User: What surface of the target does this antibody Fv cover? The target is a DUF3253 domain-containing protein from Aquiflexum gelatinilyticum.

Target: MANFPDSENPNILTLAIMEMCRVRKGEEFRPEDVVKWLFPESWEYFVEDVHAAMDDLQKKGKIEVLENGEPVCSEGFANADLRIRSKS

Starting binder: VH: DVQLKQSGPGLVQPSQSLSITCTVSGFSVTYFSDHWVRQSPGKGLEWLGVIDYAGSTYYNAAFISRLTISKDNSKSQVFFKMNSLQANDTGIYYCGRSGFGQAMSYWGQGTSVTVSS VL: DIQMTQTTSSLSASLGDRVTISCRASQDIDKDLNWYQQKPDGTVKLLIYYTDNLQSGVPSRFSGSGSGTDYSLTISNLEQEDIATYFCQQSDSSPYTFGGGTKLEIK

Co-folded model of the target and the binder:
Amino acid sequence: MANFPDSENPNILTLAIMEMCRVRKGEEFRPEDVVKWLFPESWEYFVEDVHAAMDDLQKKGKIEVLENGEPVCSEGFANADLRIRSKS
Amino acid sequence: DVQLKQSGPGLVQPSQSLSITCTVSGFSVTYFSDHWVRQSPGKGLEWLGVIDYAGSTYYNAAFISRLTISKDNSKSQVFFKMNSLQANDTGIYYCGRSGFGQAMSYWGQGTSVTVSS
Amino acid sequence: DIQMTQTTSSLSASLGDRVTISCRASQDIDKDLNWYQQKPDGTVKLLIYYTDNLQSGVPSRFSGSGSGTDYSLTISNLEQEDIATYFCQQSDSSPYTFGGGTKLEIK
């Protein structure tokens, strides 16, 4: 019951990133693919939130973040072509 | 053990409205979107619309002028209302629930709707 | 709208057979393709999502494959309970359209 977070709860986006890692079976994906998955028509309003969830997961060592195919630190939101991949 | 139970009328007169309530129960209640689909002899399965986790609705353009999807999270209920029914709206109407993707992981039992001509 | 085509509307097979059901999309759907089973009593269950992910509780004799516009559902070691109609559905862009279905019968 207490697991129905509001639309701004980063736990839901954290869970969605990890689920997409599982569904994509090691294929890389964009952070915006995650919010398009949850909110197909309104995803743009959640882009900043999914980047925050991505940063948190990367800092915890749960995912890899890639820029132009190379692992990077995701703290630079100015980089438009970030990709996510599961860690092994 | 997620179950979707549908209620609503089976016989509808032309030009009347159809209302179906989908009540969700089960062990694992997490993040979901709720969809409505119908099945008719002439057109098979048709996706009608969805209400997402945030409460936003998206409708198949063919039905947008007469379809309303809403929900009451405190009662675990999803509501379907379609106005101005005609004979070609006869069919079986299903509610369904998707998780993070849009695949309907759980389906209601279906509501058979007949619009007498 | 994305059109989904299942060219085989009816298929007969023997118990124990390996059966493949095909589905084609009118455009690339980026593997966002789901398979459903509808039993004769109208009960519908999800079998496969995102091309090849098996839904919890579905027997492992069901599998999916494909990419781009061409997708398949395979049932190995066909059992009596597999008598049903099988529908594909794309969920890449709304409206999330279905194929016309393939009715599977046991000889």

Advisor: It covers a helical patch that includes the target's Leu15, Val23, Trp37 and Leu38, plus loops carrying Lys25, Glu27 and Phe39 through Ser42. Numbering is sequential along each chain. Every structure and binding outcome here is computed, not measured.

User: What do heavy-chain valine 29 to leucine and light-chain tyrosine 50 to asparagine do to the strength of the complex?

Advisor: They are predicted to weaken it greatly. Val29 in CDR-H1 originally touches target Phe4, while Tyr50 in CDR-L2 lies against target Val23 and Arg24, hydrogen bonding to the latter. This design cannot be placed reliably, and neither replacement can be blamed alone.

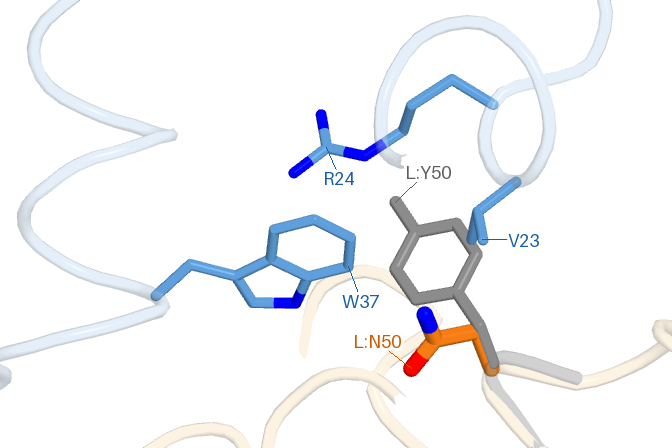
Light-chain tyrosine 50 (gray) to asparagine (orange), overlaid on the parent pose, with target Val23, Arg24 and Trp37 (blue). The close-ups each come from a single predicted structure, whose polar contacts are dashed; the text follows the consensus of the predictions, so the two can differ.

User: Suppose heavy-chain tyrosine 58 to alanine is introduced. What happens?

Advisor: Predicted binding improves, making this the parent sequence for further designs. Either CDR-H2 side chain touches target Glu41, but light-chain Tyr96 now meets target Pro40. Removing bulk may let that target loop settle closer.

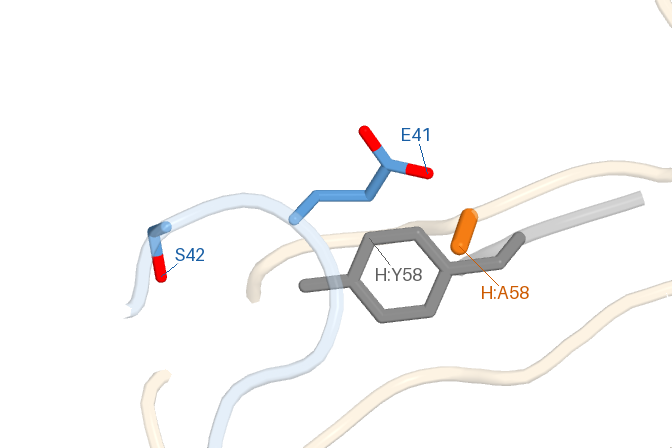
Heavy-chain tyrosine 58 to alanine, with target Glu41 and Ser42.

User: With heavy-chain phenylalanine 32 to aspartate, does binding suffer?

Advisor: Yes, severely, in the prediction. Neither CDR-H1 residue consistently touches the target, so the ring may support the loop's shape. The binder shifts: heavy-chain Asp52 gains hydrogen bonds to target Glu41 and Ser42, while light-chain Asp52 loses one to target Lys25.

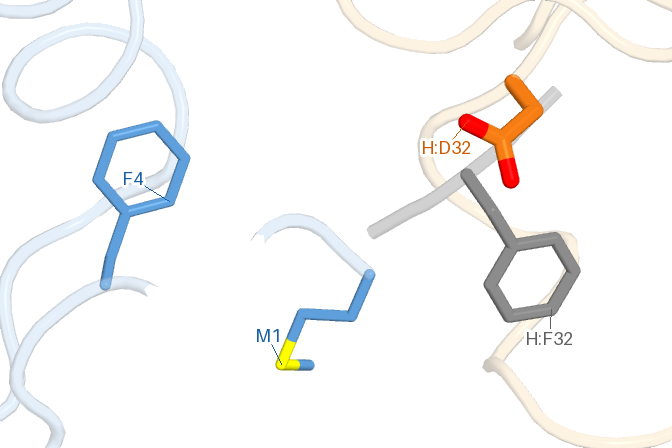
Heavy-chain phenylalanine 32 to aspartate, with target Met1 and Phe4.

User: Is heavy-chain serine 33 to aspartate an improvement or a regression?

Advisor: A large predicted regression. This CDR-H1 serine grazes target Leu38, and the aspartate design has no dependable pose. A charge may be costly beside that hydrophobic residue.

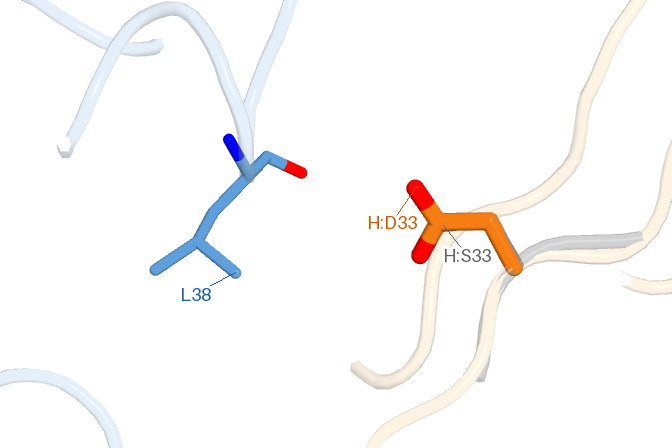
Heavy-chain serine 33 to aspartate, overlaid on the parent pose, with target Leu38.

User: Briefly, what is the consequence of heavy-chain glutamine 102 to proline?

Advisor: Predicted improvement, and this becomes the parent sequence. The CDR-H3 residue trades a hydrogen bond to target Trp37's backbone for packing against that tryptophan. The binder shifts, and light-chain Tyr96 loses its packing against target Pro40. Proline may stiffen the loop while supplying a compact nonpolar surface.

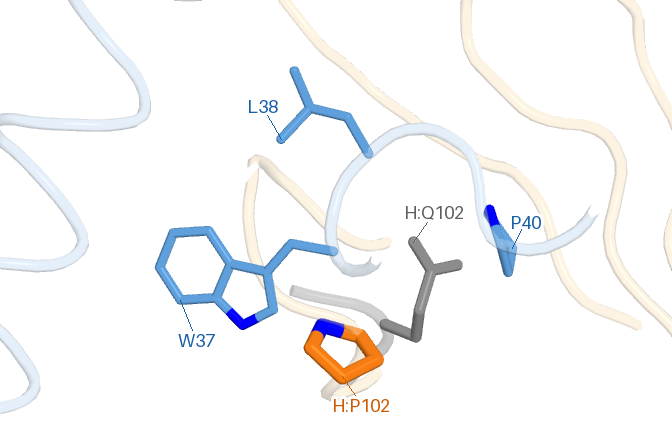
Heavy-chain glutamine 102 to proline, with target Trp37, Leu38 and Pro40.

User: What does light-chain aspartate 52 to tyrosine do to the complex's strength?

Advisor: Nothing notable is predicted, so aspartate stays in CDR-L2. Its salt bridge with target Lys25 gives way to packing there and hydrogen bonds to target Glu27 and Arg24's backbone. Light-chain Tyr50 loses its bond to Arg24, and the gains and losses plausibly cancel.

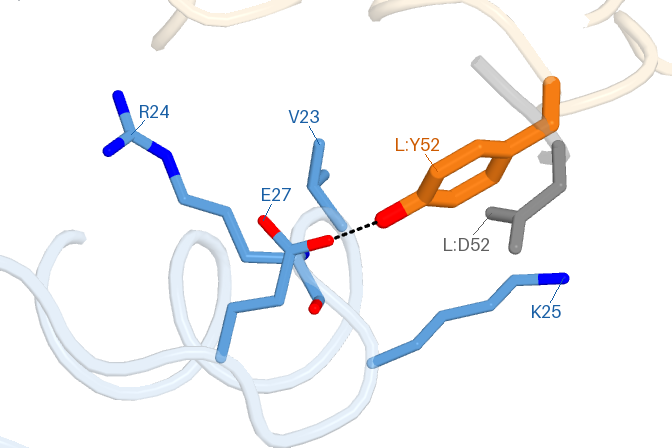
Light-chain aspartate 52 to tyrosine, with target Arg24, Lys25 and Glu27.

User: Suppose heavy-chain alanine 54 to methionine and threonine 57 to asparagine come together. What happens?

Advisor: Little change in binding is expected, and the parent sequence stands. In CDR-H2, position 54 still rests against target Phe39, and 57 still skims target Glu41. Heavy-chain Tyr53 gains contact with Phe39, perhaps offset by heavy-chain Tyr31 releasing target Leu38.

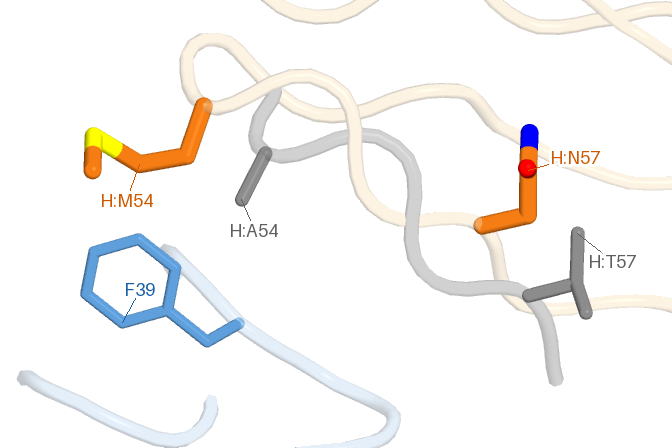
Heavy-chain alanine 54 to methionine and threonine 57 to asparagine, with target Phe39.

User: If heavy-chain alanine 54 to methionine is paired with heavy-chain glycine 101 to serine, does binding suffer?

Advisor: No, modelled binding improves, and both enter the parent sequence. Met54 keeps the contact with target Phe39. Ser101 in CDR-H3 presses against target Trp37, which glycine only brushes, and light-chain Asp32 gains a hydrogen bond to that tryptophan. The previous design hints that serine matters, but no design isolates it.

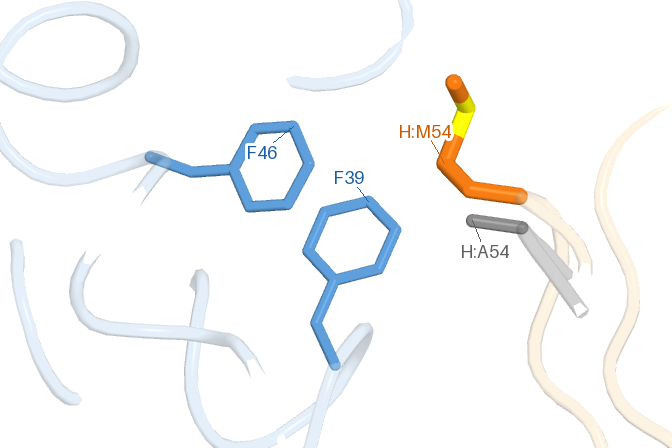
Heavy-chain alanine 54 to methionine, with target Phe39 and Phe46.

User: Is light-chain tyrosine 49 to glutamine an improvement or a regression?

Advisor: A predicted regression. This framework tyrosine hydrogen bonds to target Arg22 and leans on Val23, whereas glutamine hardly reaches the target. Light-chain Asp32 also loses its bond to target Trp37. The ring seems to offer reach and packing that glutamine lacks.

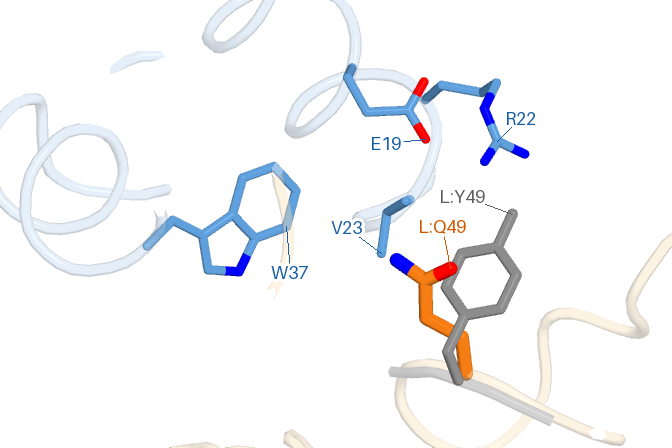
Light-chain tyrosine 49 to glutamine, with target Arg22, Val23 and Trp37.

User: Sum up the effect of heavy-chain alanine 58 to asparagine with light-chain asparagine 53 to alanine.

Advisor: Steep predicted decline. Asn58 trades packing against target Pro40 for packing and a hydrogen bond at Glu41. Ala53 in CDR-L2 still touches target Val23 but loses the hydrogen bond to its backbone, and light-chain Asp30 loses its salt bridge with target Arg24. Either replacement could be responsible.

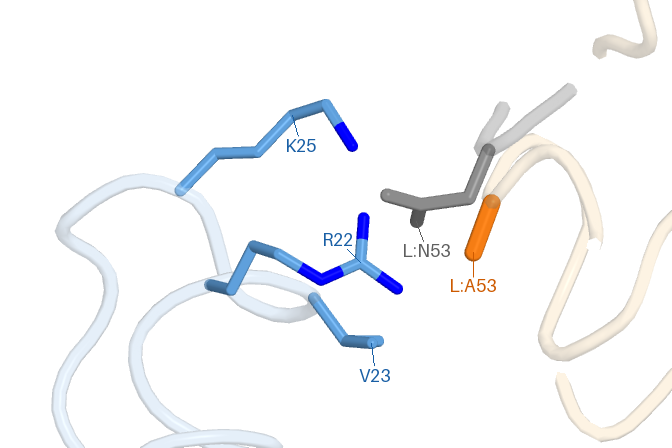
Light-chain asparagine 53 to alanine, with target Arg22, Val23 and Lys25.

User: What do heavy-chain phenylalanine 100 to isoleucine and light-chain tyrosine 50 to glutamate do to the complex?

Advisor: They sharply weaken predicted binding, leaving no trustworthy pose. In the parent sequence, Phe100 of CDR-H3 nestles among target Leu15, Ala16, Glu19, Trp37 and Leu38, while Tyr50 covers target Val23 and Arg24. Removing both rings probably sacrifices much packing, though their separate contributions are unknown.

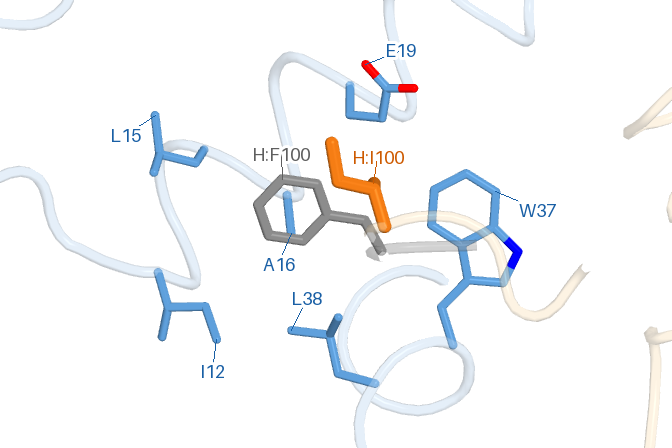
Heavy-chain phenylalanine 100 to isoleucine, overlaid on the parent pose, with target Leu15, Trp37 and Leu38.

User: Suppose heavy-chain proline 102 to serine is introduced. What happens to binding?

Advisor: It is expected to weaken greatly. Serine scarcely meets target Trp37, where proline packs. The binder shifts, parting heavy-chain Met54 from target Phe39 and breaking the salt bridge to target Arg24. This fits a role for proline in holding the loop in place.

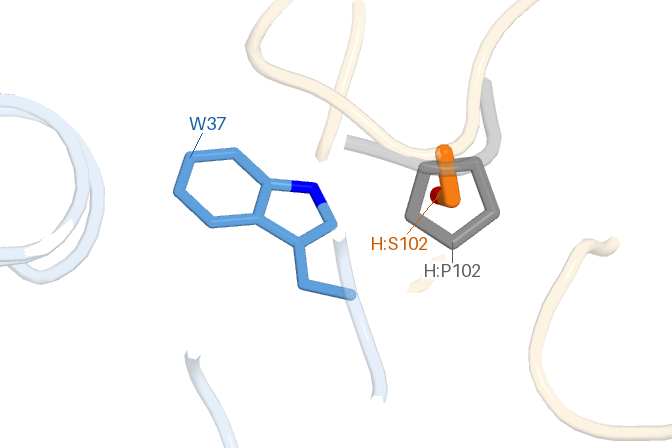
Heavy-chain proline 102 to serine, with target Trp37.

User: With heavy-chain proline 102 to phenylalanine, does binding suffer?

Advisor: Yes, computed binding falls steeply. The larger ring meets target Pro40 instead of Trp37, and light-chain Asp32 loses its bond to that tryptophan. Since proline outperforms glutamine, serine and phenylalanine, its shape and rigidity probably matter more than hydrophobicity alone.

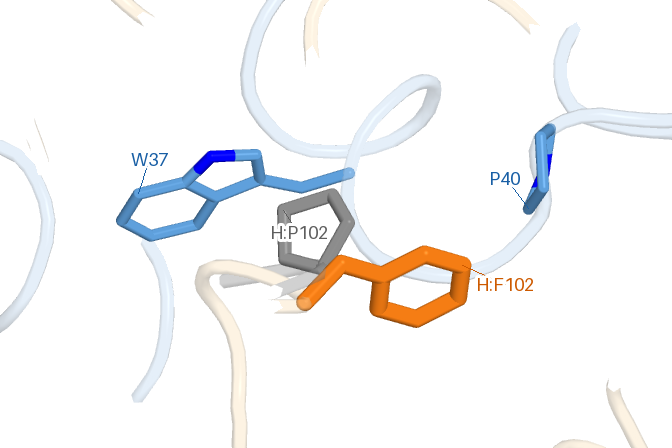
Heavy-chain proline 102 to phenylalanine, with target Trp37 and Pro40.

User: Is light-chain serine 94 to methionine an improvement or a regression?

Advisor: A large predicted regression. This CDR-L3 serine has no lasting target contact in the parent sequence. Methionine reaches target Pro40, but heavy-chain Asp52 loses contact with target Phe39. Crowding is possible, though the contacts do not explain so large a drop.

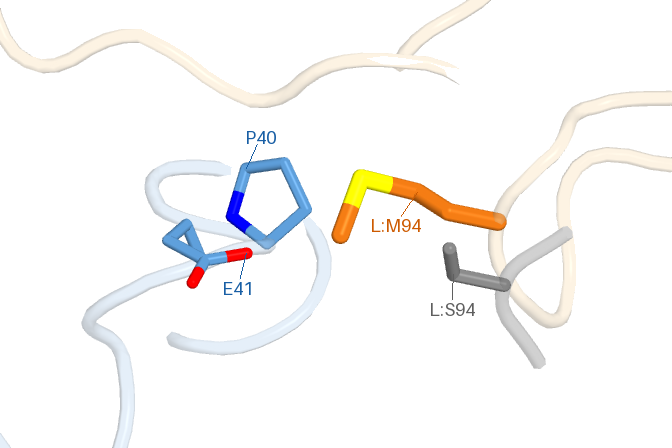
Light-chain serine 94 to methionine, with target Pro40 and Glu41.

User: Briefly, what follows from light-chain tyrosine 96 to leucine?

Advisor: Predicted decline. The CDR-L3 tyrosine brushes target Lys36 and Pro40, while leucine makes no consistent contact. Heavy-chain Tyr53 also leaves target Ile12, and the salt bridge to target Arg24 disappears, suggesting that the ring supports the interface indirectly.

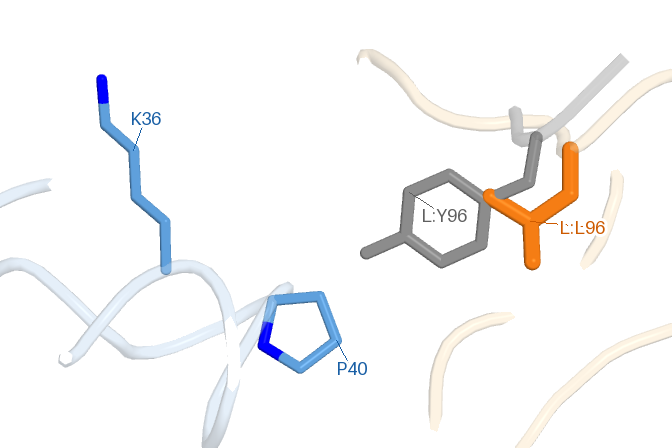
Light-chain tyrosine 96 to leucine, with target Lys36 and Pro40.

User: What does heavy-chain serine 56 to glutamate do to the complex's strength?

Advisor: It lowers the predicted strength. This CDR-H2 serine skims target Glu41 and Ser42, whereas glutamate grazes only Ser42, and light-chain Asp32 loses its bond to target Trp37. Repulsion from Glu41 may contribute.

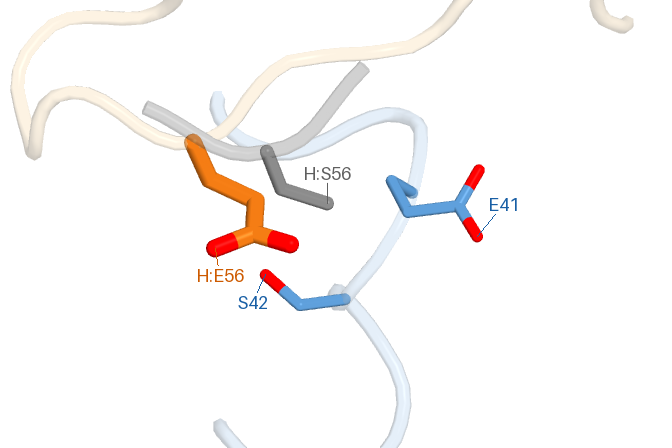
Heavy-chain serine 56 to glutamate, with target Glu41 and Ser42.

User: Which design is best overall?

Advisor: The one carrying heavy-chain Met54, Ala58, Ser101 and Pro102. It is predicted to bind far better than the start, with a confidently modelled interface.

Its sequence: VH: DVQLKQSGPGLVQPSQSLSITCTVSGFSVTYFSDHWVRQSPGKGLEWLGVIDYMGSTAYNAAFISRLTISKDNSKSQVFFKMNSLQANDTGIYYCGRSGFSPAMSYWGQGTSVTVSS VL: DIQMTQTTSSLSASLGDRVTISCRASQDIDKDLNWYQQKPDGTVKLLIYYTDNLQSGVPSRFSGSGSGTDYSLTISNLEQEDIATYFCQQSDSSPYTFGGGTKLEIK

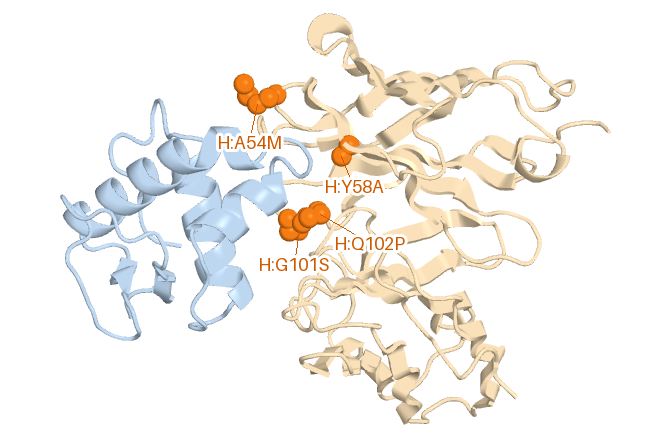
The whole final complex, with the target pale blue, the binder pale orange and side chains that differ from the start as orange spheres.

User: What does this target want from a binder?

Advisor: The predictions favor close packing around target Trp37, using heavy-chain aromatic Phe100, small Ser101 and rigid Pro102, with a hydrogen bond from light-chain Asp32. Beside target Phe39 and Pro40, they accept heavy-chain Met54 and prefer a small alanine at 58.

Along target Arg22 to Glu27, they favor keeping the light-chain residues that both pack and hydrogen bond: Tyr49 and, judging only from paired replacements, Tyr50 and Asn53. Light-chain Asp30, Lys31 and Asp52 supply complementary charges, though tyrosine does about as well at 52.

They disfavor acidic residues at heavy-chain 32, 33 and 56, serine or phenylalanine at heavy-chain 102, methionine at light-chain 94 and leucine at light-chain 96. Several of these positions hardly touch the target, so sparse contact does not mean a residue is free to change.